# Nanobody mutants against an HNH domain-containing protein from Cyanophyceae

Target, HNH domain-containing protein (possibly one domain of it): MATACFGECPLCGRSLKLTFHHLIPKKLHRRTRFKKAYSKAELNQGVWICRLCHDGIHDHYDEMALAKHFPTLESIKTDPKIQRHAEWVAKQKVRC
Starting nanobody, numbered sequentially from 1: EVQLVESGGGLVQAGGSLRLSCVASGITIKNGVYAWYRQPPGNERDWVATITVLGTNYADSVKGRFTVSRDNAKNTLYLQMNSLEPEDTATYYCWDLFDEIWGQGTLVTVSS

Computed backbone of the complex, before any changes:
Amino acid sequence: MATACFGECPLCGRSLKLTFHHLIPKKLHRRTRFKKAYSKAELNQGVWICRLCHDGIHDHYDEMALAKHFPTLESIKTDPKIQRHAEWVAKQKVRC
Amino acid sequence: EVQLVESGGGLVQAGGSLRLSCVASGITIKNGVYAWYRQPPGNERDWVATITVLGTNYADSVKGRFTVSRDNAKNTLYLQMNSLEPEDTATYYCWDLFDEIWGQGTLVTVSS
């Protein structure tokens, strides 16, 4: 899996360095119930988003809530709290 | 209160088919993660199948014969069991990953 990616953030729309967000957050992967229920491929699924959007997701929701309520990019994109954060991020300067 | 109730078990001849149901109450099954387990007589519970938002996963012993699905309108999970073998005899349980809730089980007996 690539360790870095550059492109357009699907949440805020800025073009910059992207980070990888596991849809089932990585802290949960070692828990028995997650290891038993998901395939390894499913646990490794994720989306590339910028750091400010990525940090914002984790600021708004804990890992269990993310796994339960936000298992897809579409579910993340349509959440009003994440949308408001992403709108704020869209106005921020891109850092190098 | 979250509850899971299995039904559809019974006696069936080898080669036959059954569909098990798991009705959820107190929670909506959409976007959840649910699994079927089975406990053969005198043995531990074995994983059978999982349905996630991303797809379905099956134990090797049931691949191609069993299909897990969900009907969001009826808030119900299904396990379609085809080409049943005597080794499939077990009490079948549904399980909710996020709530950590088991159903009470439904007995399937496959005779030769």

The structures and effects described here came from a structure prediction model, not from measurement, and may not reflect real binding.

1. The first mutant carried three mutations to the starting nanobody, which served as the template: Thr50 to Tyr and Asn57 to His in CDR2, and Phe98 to Leu in CDR3. It was predicted to bind much more weakly, and the template was kept. In the template, Thr50 hydrogen-bonded to the backbone of target Ala37, Asn57 hydrogen-bonded to target Glu42, and Phe98 lay against target Phe34, Met64, Ala67 and Lys68. The mutant's placement on the target was too uncertain to read new contacts from. Leucine is smaller than phenylalanine and lacks its aromatic ring, which may have cost packing, but the three mutations could not be told apart.

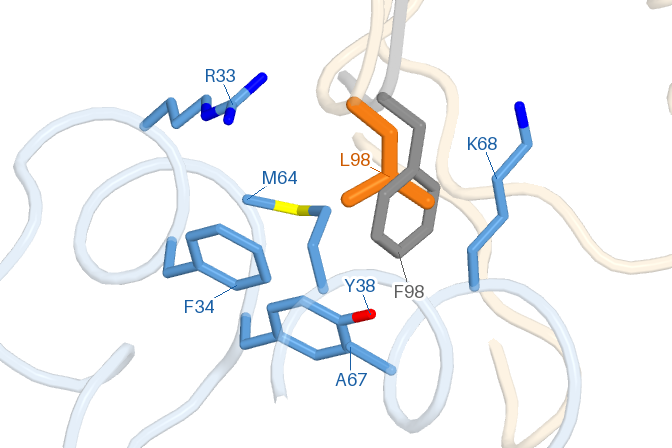
Phe98 to Leu, laid onto the earlier design's pose, with the old side chain in gray, the new one in orange and target residues including Phe34, Met64, Ala67 and Lys68 in blue. Throughout, dashed lines are the polar contacts of just the one model drawn; a bond that most other predictions lack is treated as absent in the text.

2. Leu97 to Ala, in CDR3, was the only mutation in the next mutant. It was predicted to impair binding severely, so the template stayed as it was. Leu97 had packed against target Arg33 and Phe34, while its backbone hydrogen-bonded to Arg33. No reliable pose was obtained for the mutant, so the fate of these contacts is unknown. Alanine keeps the backbone but has a much smaller side chain, so the likely loss was the hydrophobic bulk that leucine had set against Phe34 and Arg33.

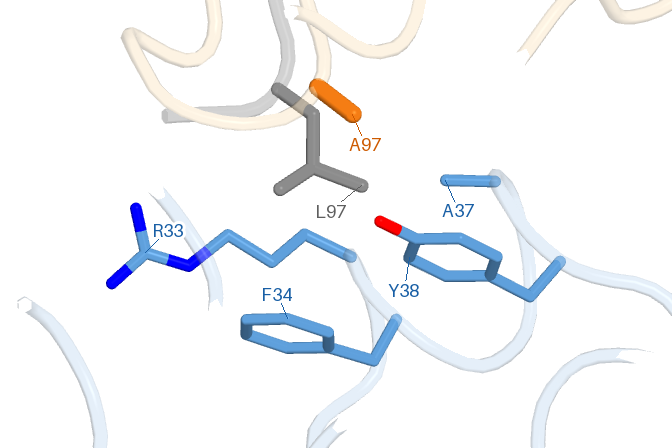
Leu97 to Ala, with target Arg33, Phe34, Ala37 and Tyr38.

3. Three CDR2 mutations were combined here: Thr52 to Arg, Val53 to Ile and Asn57 to Thr. The mutant was predicted to be strongly deleterious, and none of the three was carried forward. In the template, Thr52 packed on target Tyr38 and Glu42 and hydrogen-bonded to Glu42, Val53 packed on target Pro71, and Asn57 also hydrogen-bonded to Glu42. The model did not settle on a dependable arrangement for the mutant. Arginine is far larger than threonine and may not have fitted in its place, though this mutant alone cannot show which mutation did the harm.

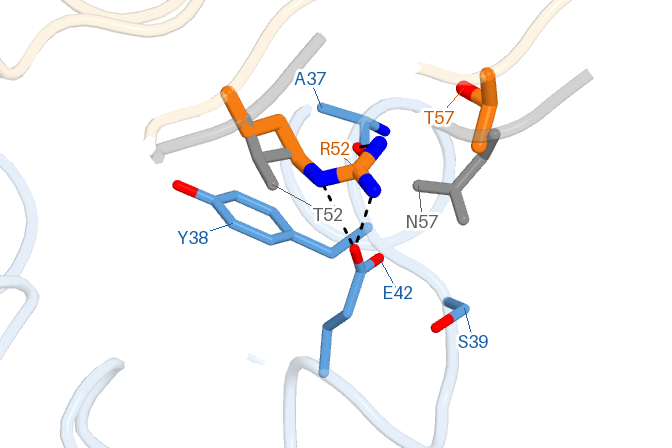
Thr52 to Arg and Asn57 to Thr, with target Ala37, Tyr38, Ser39 and Glu42.

4. Glu100 to Gln, in CDR3, was tested alone. The mutation was predicted to be neutral, and the template was left unchanged. Glu100 had both packed on target Arg33 and formed a salt bridge with it. Glutamine is close to glutamate in size but uncharged; it kept the packing and lost the salt bridge. The retained packing probably offset much of what the lost charge pair had contributed.

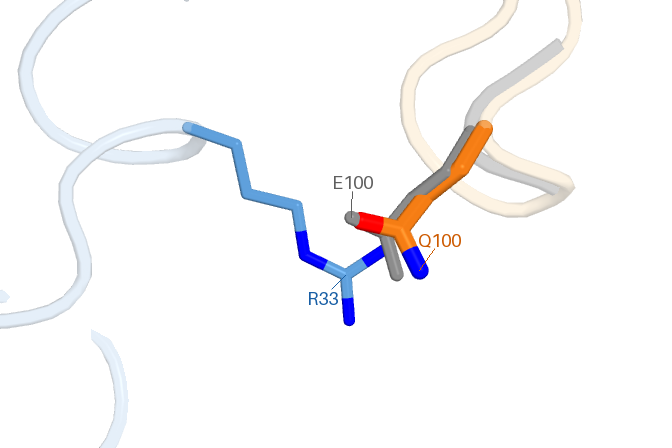
Glu100 to Gln, with target Arg33.

5. This mutant combined Val53 to Ala in CDR2 with Phe98 to Leu and Asp99 to Lys in CDR3. Binding was predicted to be much weaker, and the template was retained. Val53 had packed on target Pro71, Phe98 on target Phe34, Met64, Ala67 and Lys68, and Asp99 had formed a salt bridge with Lys68. The mutant's contacts could not be read with confidence. Replacing Asp99 with lysine would set one positive charge near another, a plausible source of repulsion, but the other two mutations may have contributed as much.

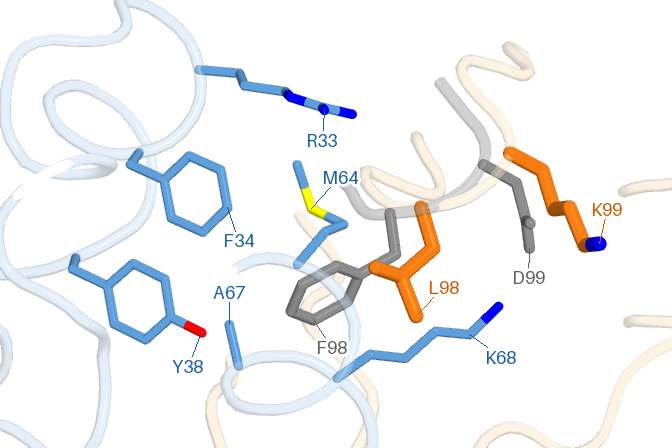
Phe98 to Leu and Asp99 to Lys, laid onto the earlier design's pose, with target residues including Phe34, Met64, Ala67 and Lys68.

6. Glu100 to Met was the single mutation in this CDR3 mutant. It was predicted to make little difference to binding, so the template did not change. The salt bridge between Glu100 and target Arg33 disappeared, while methionine still packed on Arg33. Methionine is uncharged but long and flexible, and its contact with the arginine side chain may have made up for the missing charge.

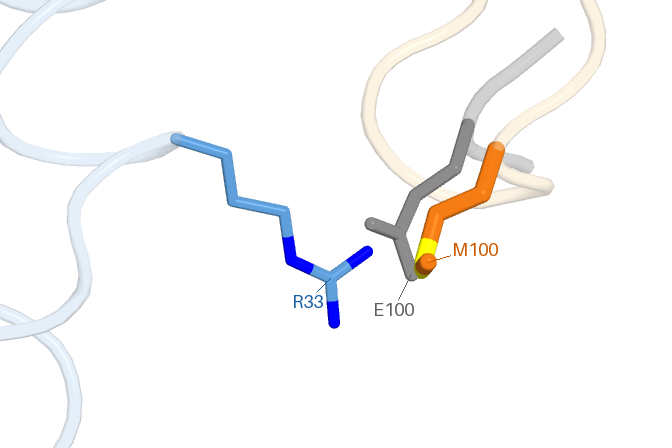
Glu100 to Met, with target Arg33.

7. Asn31 to Tyr and Val33 to Arg in CDR1 were joined by Glu100 to Ile in CDR3. The mutant was predicted to bind much more weakly, and all three mutations were dropped. Asn31 had made only marginal contact with target Lys68, Val33 had packed on target Tyr38, and Glu100 had packed on and paired with target Arg33. No trustworthy pose emerged for the mutant. Arginine brings both length and charge to a position where a small hydrophobic residue had met Tyr38, which may have disturbed the fit, but its effect was not separated from the others.

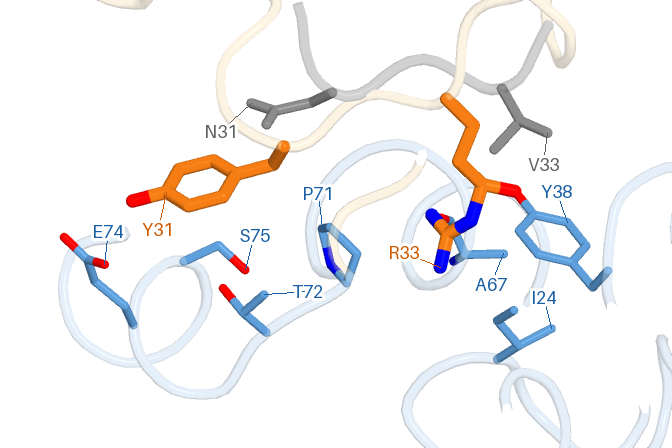
Val33 to Arg and Asn31 to Tyr, with target residues including Tyr38, Ala67, Pro71 and Thr72.

8. The mutations here were Val53 to Thr in CDR2, and Phe98 to Leu and Glu100 to Pro in CDR3. Together they were predicted to be highly deleterious, and the template was kept. Before mutation, Val53 packed on target Pro71, Phe98 covered target Phe34, Met64, Ala67 and Lys68, and Glu100 contacted target Arg33 through packing and a salt bridge. The mutant's interface was not predicted with any certainty. Proline restricts the backbone, so it may have altered the CDR3 loop, but the individual contributions remain unresolved.

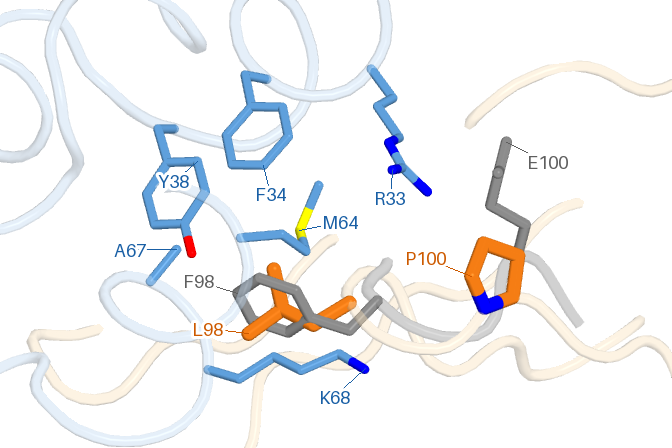
Phe98 to Leu and Glu100 to Pro, with target residues including Arg33, Phe34, Met64, Ala67 and Lys68.

9. Thr50 to Ile, in CDR2, was made by itself. It was predicted to impair binding, though less drastically than the multiple mutants above, and was not carried forward. Thr50 had packed on target Ala37 and used its side chain to hydrogen-bond to the Ala37 backbone. The mutant had no confidently modelled contacts. Isoleucine has no hydroxyl group and cannot make that side-chain hydrogen bond, which offers a simple explanation for the predicted loss.

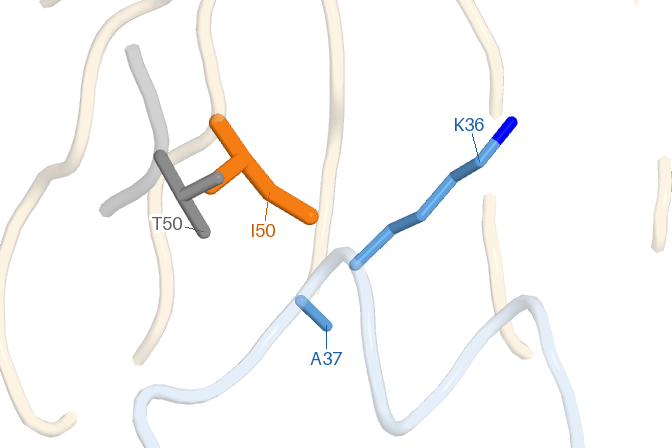
Thr50 to Ile, with target Lys36 and Ala37.

10. In CDR2, Leu54 to Arg was tested as a single mutation. The predicted effect was neutral, and leucine stayed in the template. Leu54 had packed on target Glu42 and Gln45. Arginine still packed on Gln45 and added hydrogen bonds to Gln45 and to the backbone of target Pro71, but no longer packed on Glu42. The new polar contacts probably did no more than compensate for the hydrophobic contact given up.

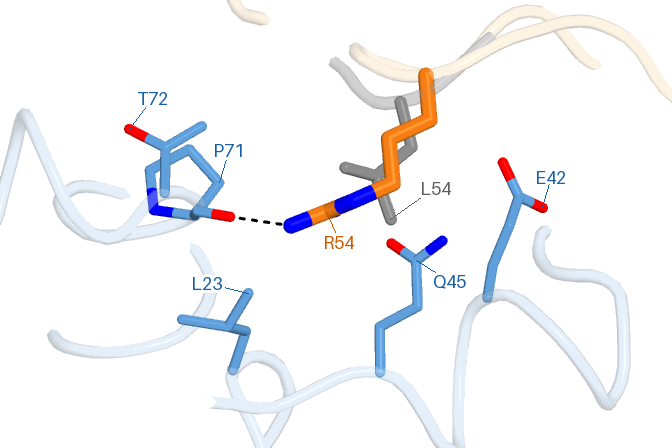
Leu54 to Arg, with target Leu23, Glu42, Gln45, Pro71 and Thr72.

11. Thr50 to Met and Asn57 to Tyr in CDR2 were combined with Phe98 to Gln in CDR3. Much weaker binding was predicted, and the template remained in place. The template's Thr50 contacts with target Ala37, the Asn57 hydrogen bond to target Glu42 and the broad Phe98 packing were all put at risk, although the mutant's own contacts were not confidently resolved. Glutamine is polar and has no aromatic ring, so it seems a poor substitute for phenylalanine beside target Phe34 and Met64. How much of the loss came from position 98 is unknown.

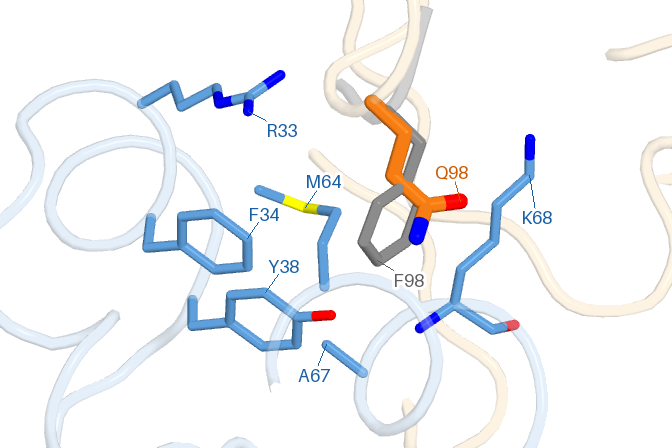
Phe98 to Gln, laid onto the earlier design's pose, with target residues including Phe34, Met64, Ala67 and Lys68.

12. Another triple mutant carried Thr50 to Phe and Thr52 to Val in CDR2, with Phe98 to Arg in CDR3. It was predicted to bind far more weakly than the template, which was therefore kept. Thr50 had contacted target Ala37, Thr52 had contacted target Tyr38 and Glu42, and Phe98 had packed on four target residues, including Lys68. The model gave no firm pose to compare with these. Arginine at position 98 would introduce a positive charge near Lys68, a likely source of repulsion, but the two CDR2 mutations cannot be excluded as causes.

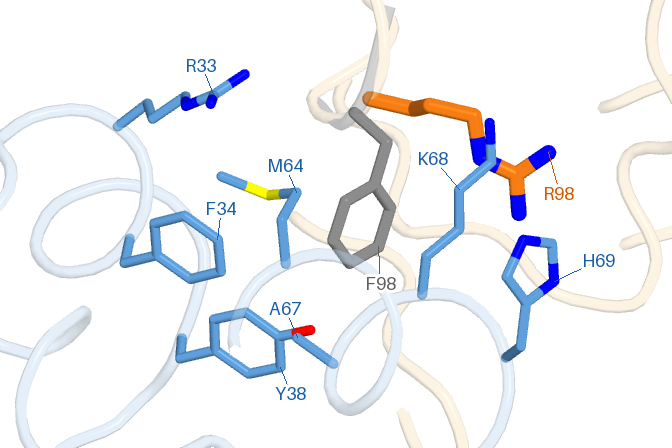
Phe98 to Arg, laid onto the earlier design's pose, with target residues including Phe34, Met64, Ala67, Lys68 and His69.

13. Leu54 to Ile, in CDR2, was the sole mutation in this mutant. Binding was predicted to be essentially unchanged, and leucine was retained. The template's Leu54 packed on target Glu42 and Gln45, whereas isoleucine packed only on Glu42. The two side chains are similar in size and equally hydrophobic, which fits the small effect despite the lost Gln45 contact.

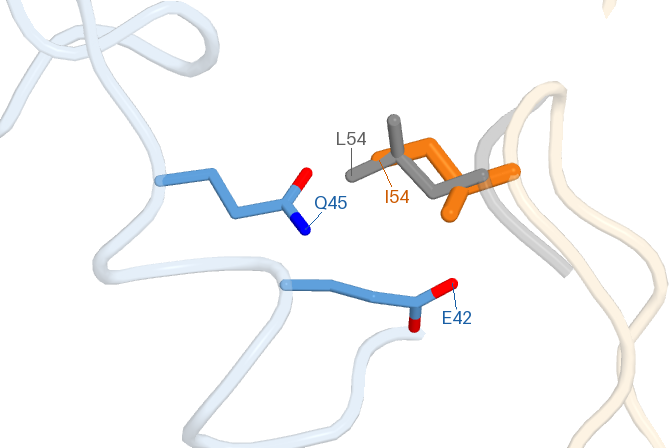
Leu54 to Ile, with target Glu42 and Gln45.

14. Val33 to Asp in CDR1 accompanied Gly55 to Thr and Asn57 to Leu in CDR2. The combination was predicted to be severely deleterious, and the template was unaltered. Val33 had packed on target Tyr38, Gly55 had lain at the edge of contact with target Glu42, and Asn57 had hydrogen-bonded to Glu42. What replaced these contacts could not be established. Leucine cannot form the side-chain hydrogen bond that asparagine made, which may explain part of the loss; the rest cannot be assigned.

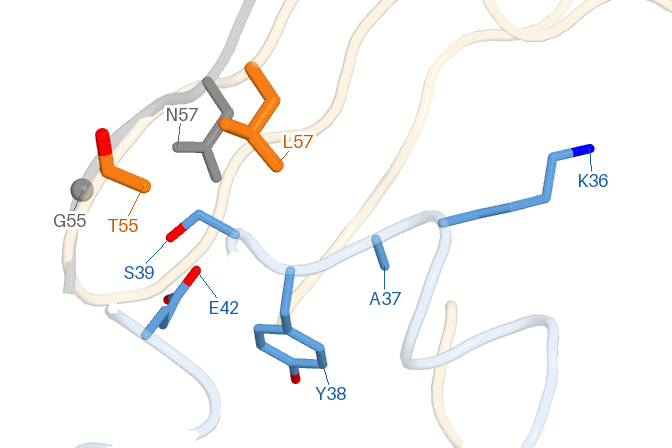
Asn57 to Leu and Gly55 to Thr, with target Lys36, Ala37, Tyr38, Ser39 and Glu42.

15. Only Thr52 in CDR2 was changed in this mutant, to Gln. The mutation was predicted to weaken binding greatly, and threonine was kept. Thr52 had packed on target Tyr38 and Glu42 and hydrogen-bonded to Glu42. The mutant lacked a pose reliable enough to show what became of them. Glutamine is also polar but is longer than threonine, so size is a more likely problem than polarity.

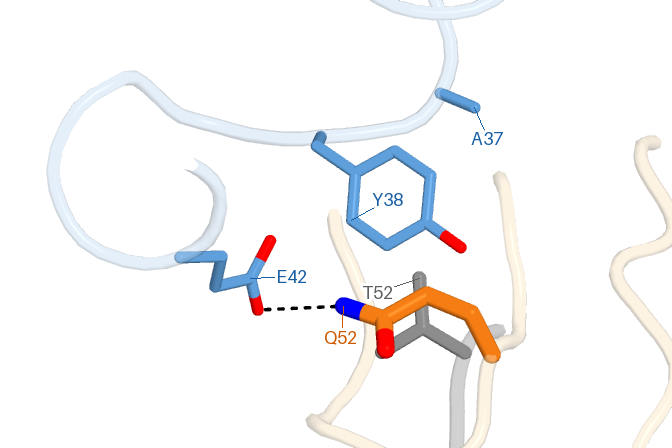
Thr52 to Gln, with target Ala37, Tyr38 and Glu42.

16. Val53 to Gly, in CDR2, was examined alone. It was predicted to be neutral, leaving the template as before. Val53 had packed on target Pro71; glycine, with no side chain beyond a hydrogen, kept only faint contact with Pro71 and Thr72. Elsewhere, the backbone of neighboring Gly55 gained a hydrogen bond to target Glu42. That gain may have balanced the lost packing.

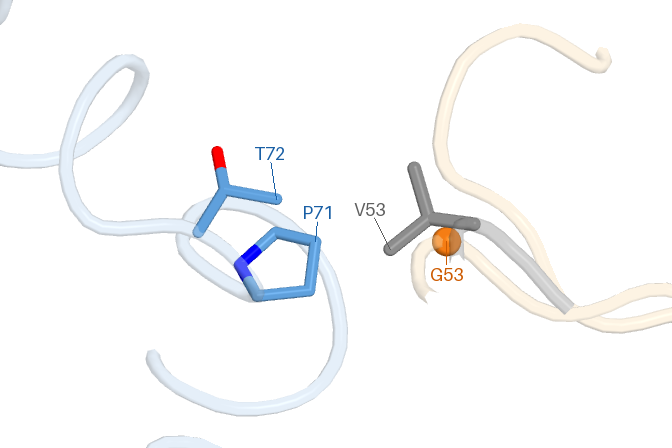
Val53 to Gly, with target Pro71 and Thr72.

17. Asn31 to Ile and Val33 to Ala in CDR1 were combined with Glu100 to Gln in CDR3. The mutant was predicted to improve binding, and all three mutations were carried into a new template. Ile31 lightly touched target Lys68 and His69, Ala33 retained only slight contact with target Tyr38, and Gln100 packed on target Arg33 without the former salt bridge. Leu54 gained packing on Tyr38, while Thr52 lost its hydrogen bond to target Glu42. Glu100 to Gln had been predicted neutral alone, so it does not readily account for the gain by itself. The contacts do not settle how the three mutations shared the effect.

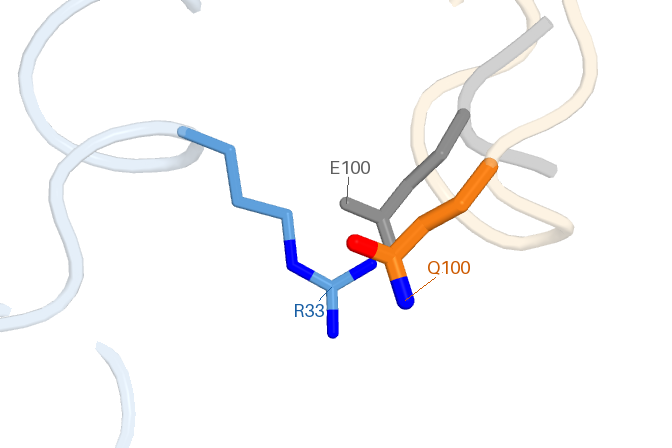
Glu100 to Gln, with target Arg33.

18. Starting from the new template, this mutant combined Ile31 to Thr in CDR1 with Thr52 to Tyr and Asn57 to Thr in CDR2. It was predicted to bind much more weakly, and the template from the previous mutant was kept. There, Ile31 touched target Lys68 and His69, Thr52 packed on target Tyr38, and Asn57 hydrogen-bonded to target Glu42 and the backbone of target Ala37. No secure contacts could be assigned to the mutant. Tyrosine is much bulkier than threonine and may have been hard to accommodate at position 52, but the other mutations could also have contributed.

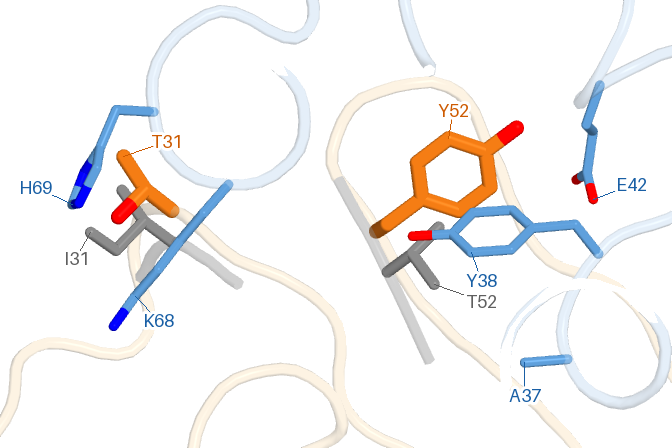
Thr52 to Tyr and Ile31 to Thr, with target Ala37, Tyr38, Glu42, Lys68 and His69.

19. Leu54 to Tyr, in CDR2, was introduced alone into the current template. It was predicted to bind more tightly, and the mutation was carried forward. Leu54 had packed on target Ile24, Tyr38 and Glu42. Tyrosine kept those contacts, added packing on target Gln45 and Pro71, and hydrogen-bonded to the Pro71 backbone. Its larger aromatic side chain probably helped by covering more of the target surface.

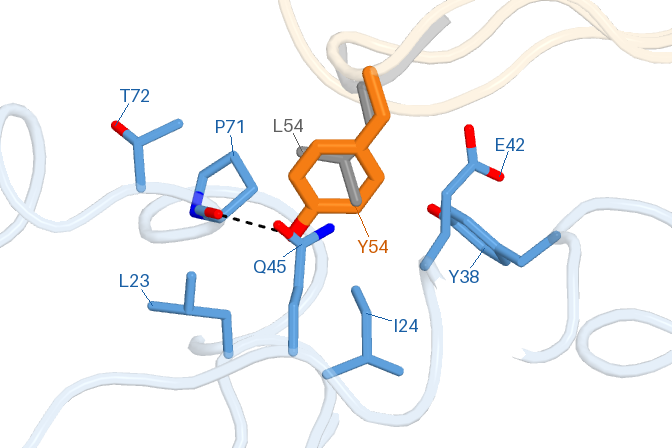
Leu54 to Tyr, with target residues including Ile24, Tyr38, Glu42, Gln45 and Pro71.

The best design overall was this last mutant, which carried Asn31 to Ile, Val33 to Ala, Leu54 to Tyr and Glu100 to Gln. It was predicted to bind far more tightly than the starting nanobody, though confidence in its modelled interface was only moderate.

Final nanobody: EVQLVESGGGLVQAGGSLRLSCVASGITIKIGAYAWYRQPPGNERDWVATITVYGTNYADSVKGRFTVSRDNAKNTLYLQMNSLEPEDTATYYCWDLFDQIWGQGTLVTVSS

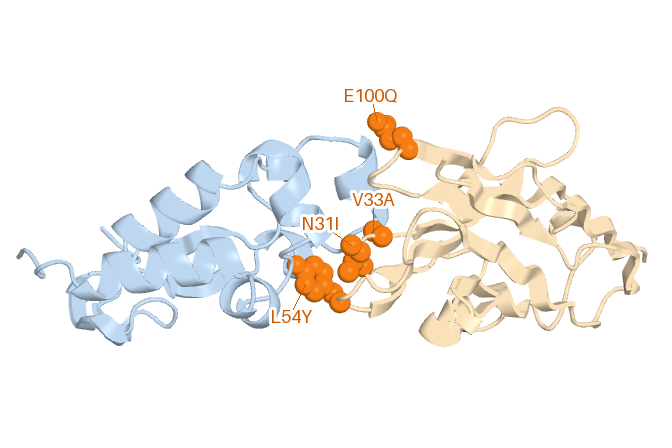
The whole final complex, with the target in pale blue, the binder in pale orange and the side chains that differ from the start as orange spheres.

For this target, the predictions favor a hydrophobic CDR3 contact supported by compact, polar CDR2 residues. Leu97 has the clearest case in CDR3: shortening it to alanine was strongly deleterious on its own, so a sizeable hydrophobic side chain is favored against target Arg33 and Phe34. Phe98 packs on target Phe34, Met64, Ala67 and Lys68. Every mutant with leucine, glutamine or arginine there was predicted to be much weaker, but always alongside other mutations, so keeping the aromatic residue is prudent rather than proven. The same caution applies to Asp99, whose negative charge pairs with target Lys68 and whose change to lysine was never isolated.

In CDR2, the predictions favor threonine at positions 50 and 52. Thr50 sits against target Ala37, and even isoleucine, close to it in size, was predicted to impair binding. Thr52 packs on target Tyr38, and glutamine alone was strongly deleterious. Its hydrogen bond to target Glu42 seems less essential, since the improved template had lost it. Larger replacements at either position are best avoided. Asn57, which hydrogen-bonds to Glu42 and, in the final design, to the Ala37 backbone, is also worth keeping, although all its replacements were tested in combination.

Position 54 is more adaptable. Arginine and isoleucine were predicted to be neutral there, while tyrosine was beneficial in the later template, which favors a large aromatic side chain able to reach target Ile24, Tyr38, Glu42, Gln45 and Pro71. Arginine also hydrogen-bonded to the Pro71 backbone without a predicted gain, so that bond alone is unlikely to explain tyrosine's advantage. At position 100, packing on target Arg33 appears to matter more than charge, as glutamine and methionine were both tolerated; isoleucine and proline appeared only in weaker combinations. Val53 also looks dispensable, since glycine was neutral.

In CDR1, the predictions favor the pairing of isoleucine at position 31 with alanine at position 33, but only as tested together with Gln100. Charged residues at position 33 occurred only in much weaker mutants, so they are a risk to avoid, not an established cause of failure. Single mutations at positions 31, 33, 57, 98 and 99 would be the most informative way to resolve what remains uncertain.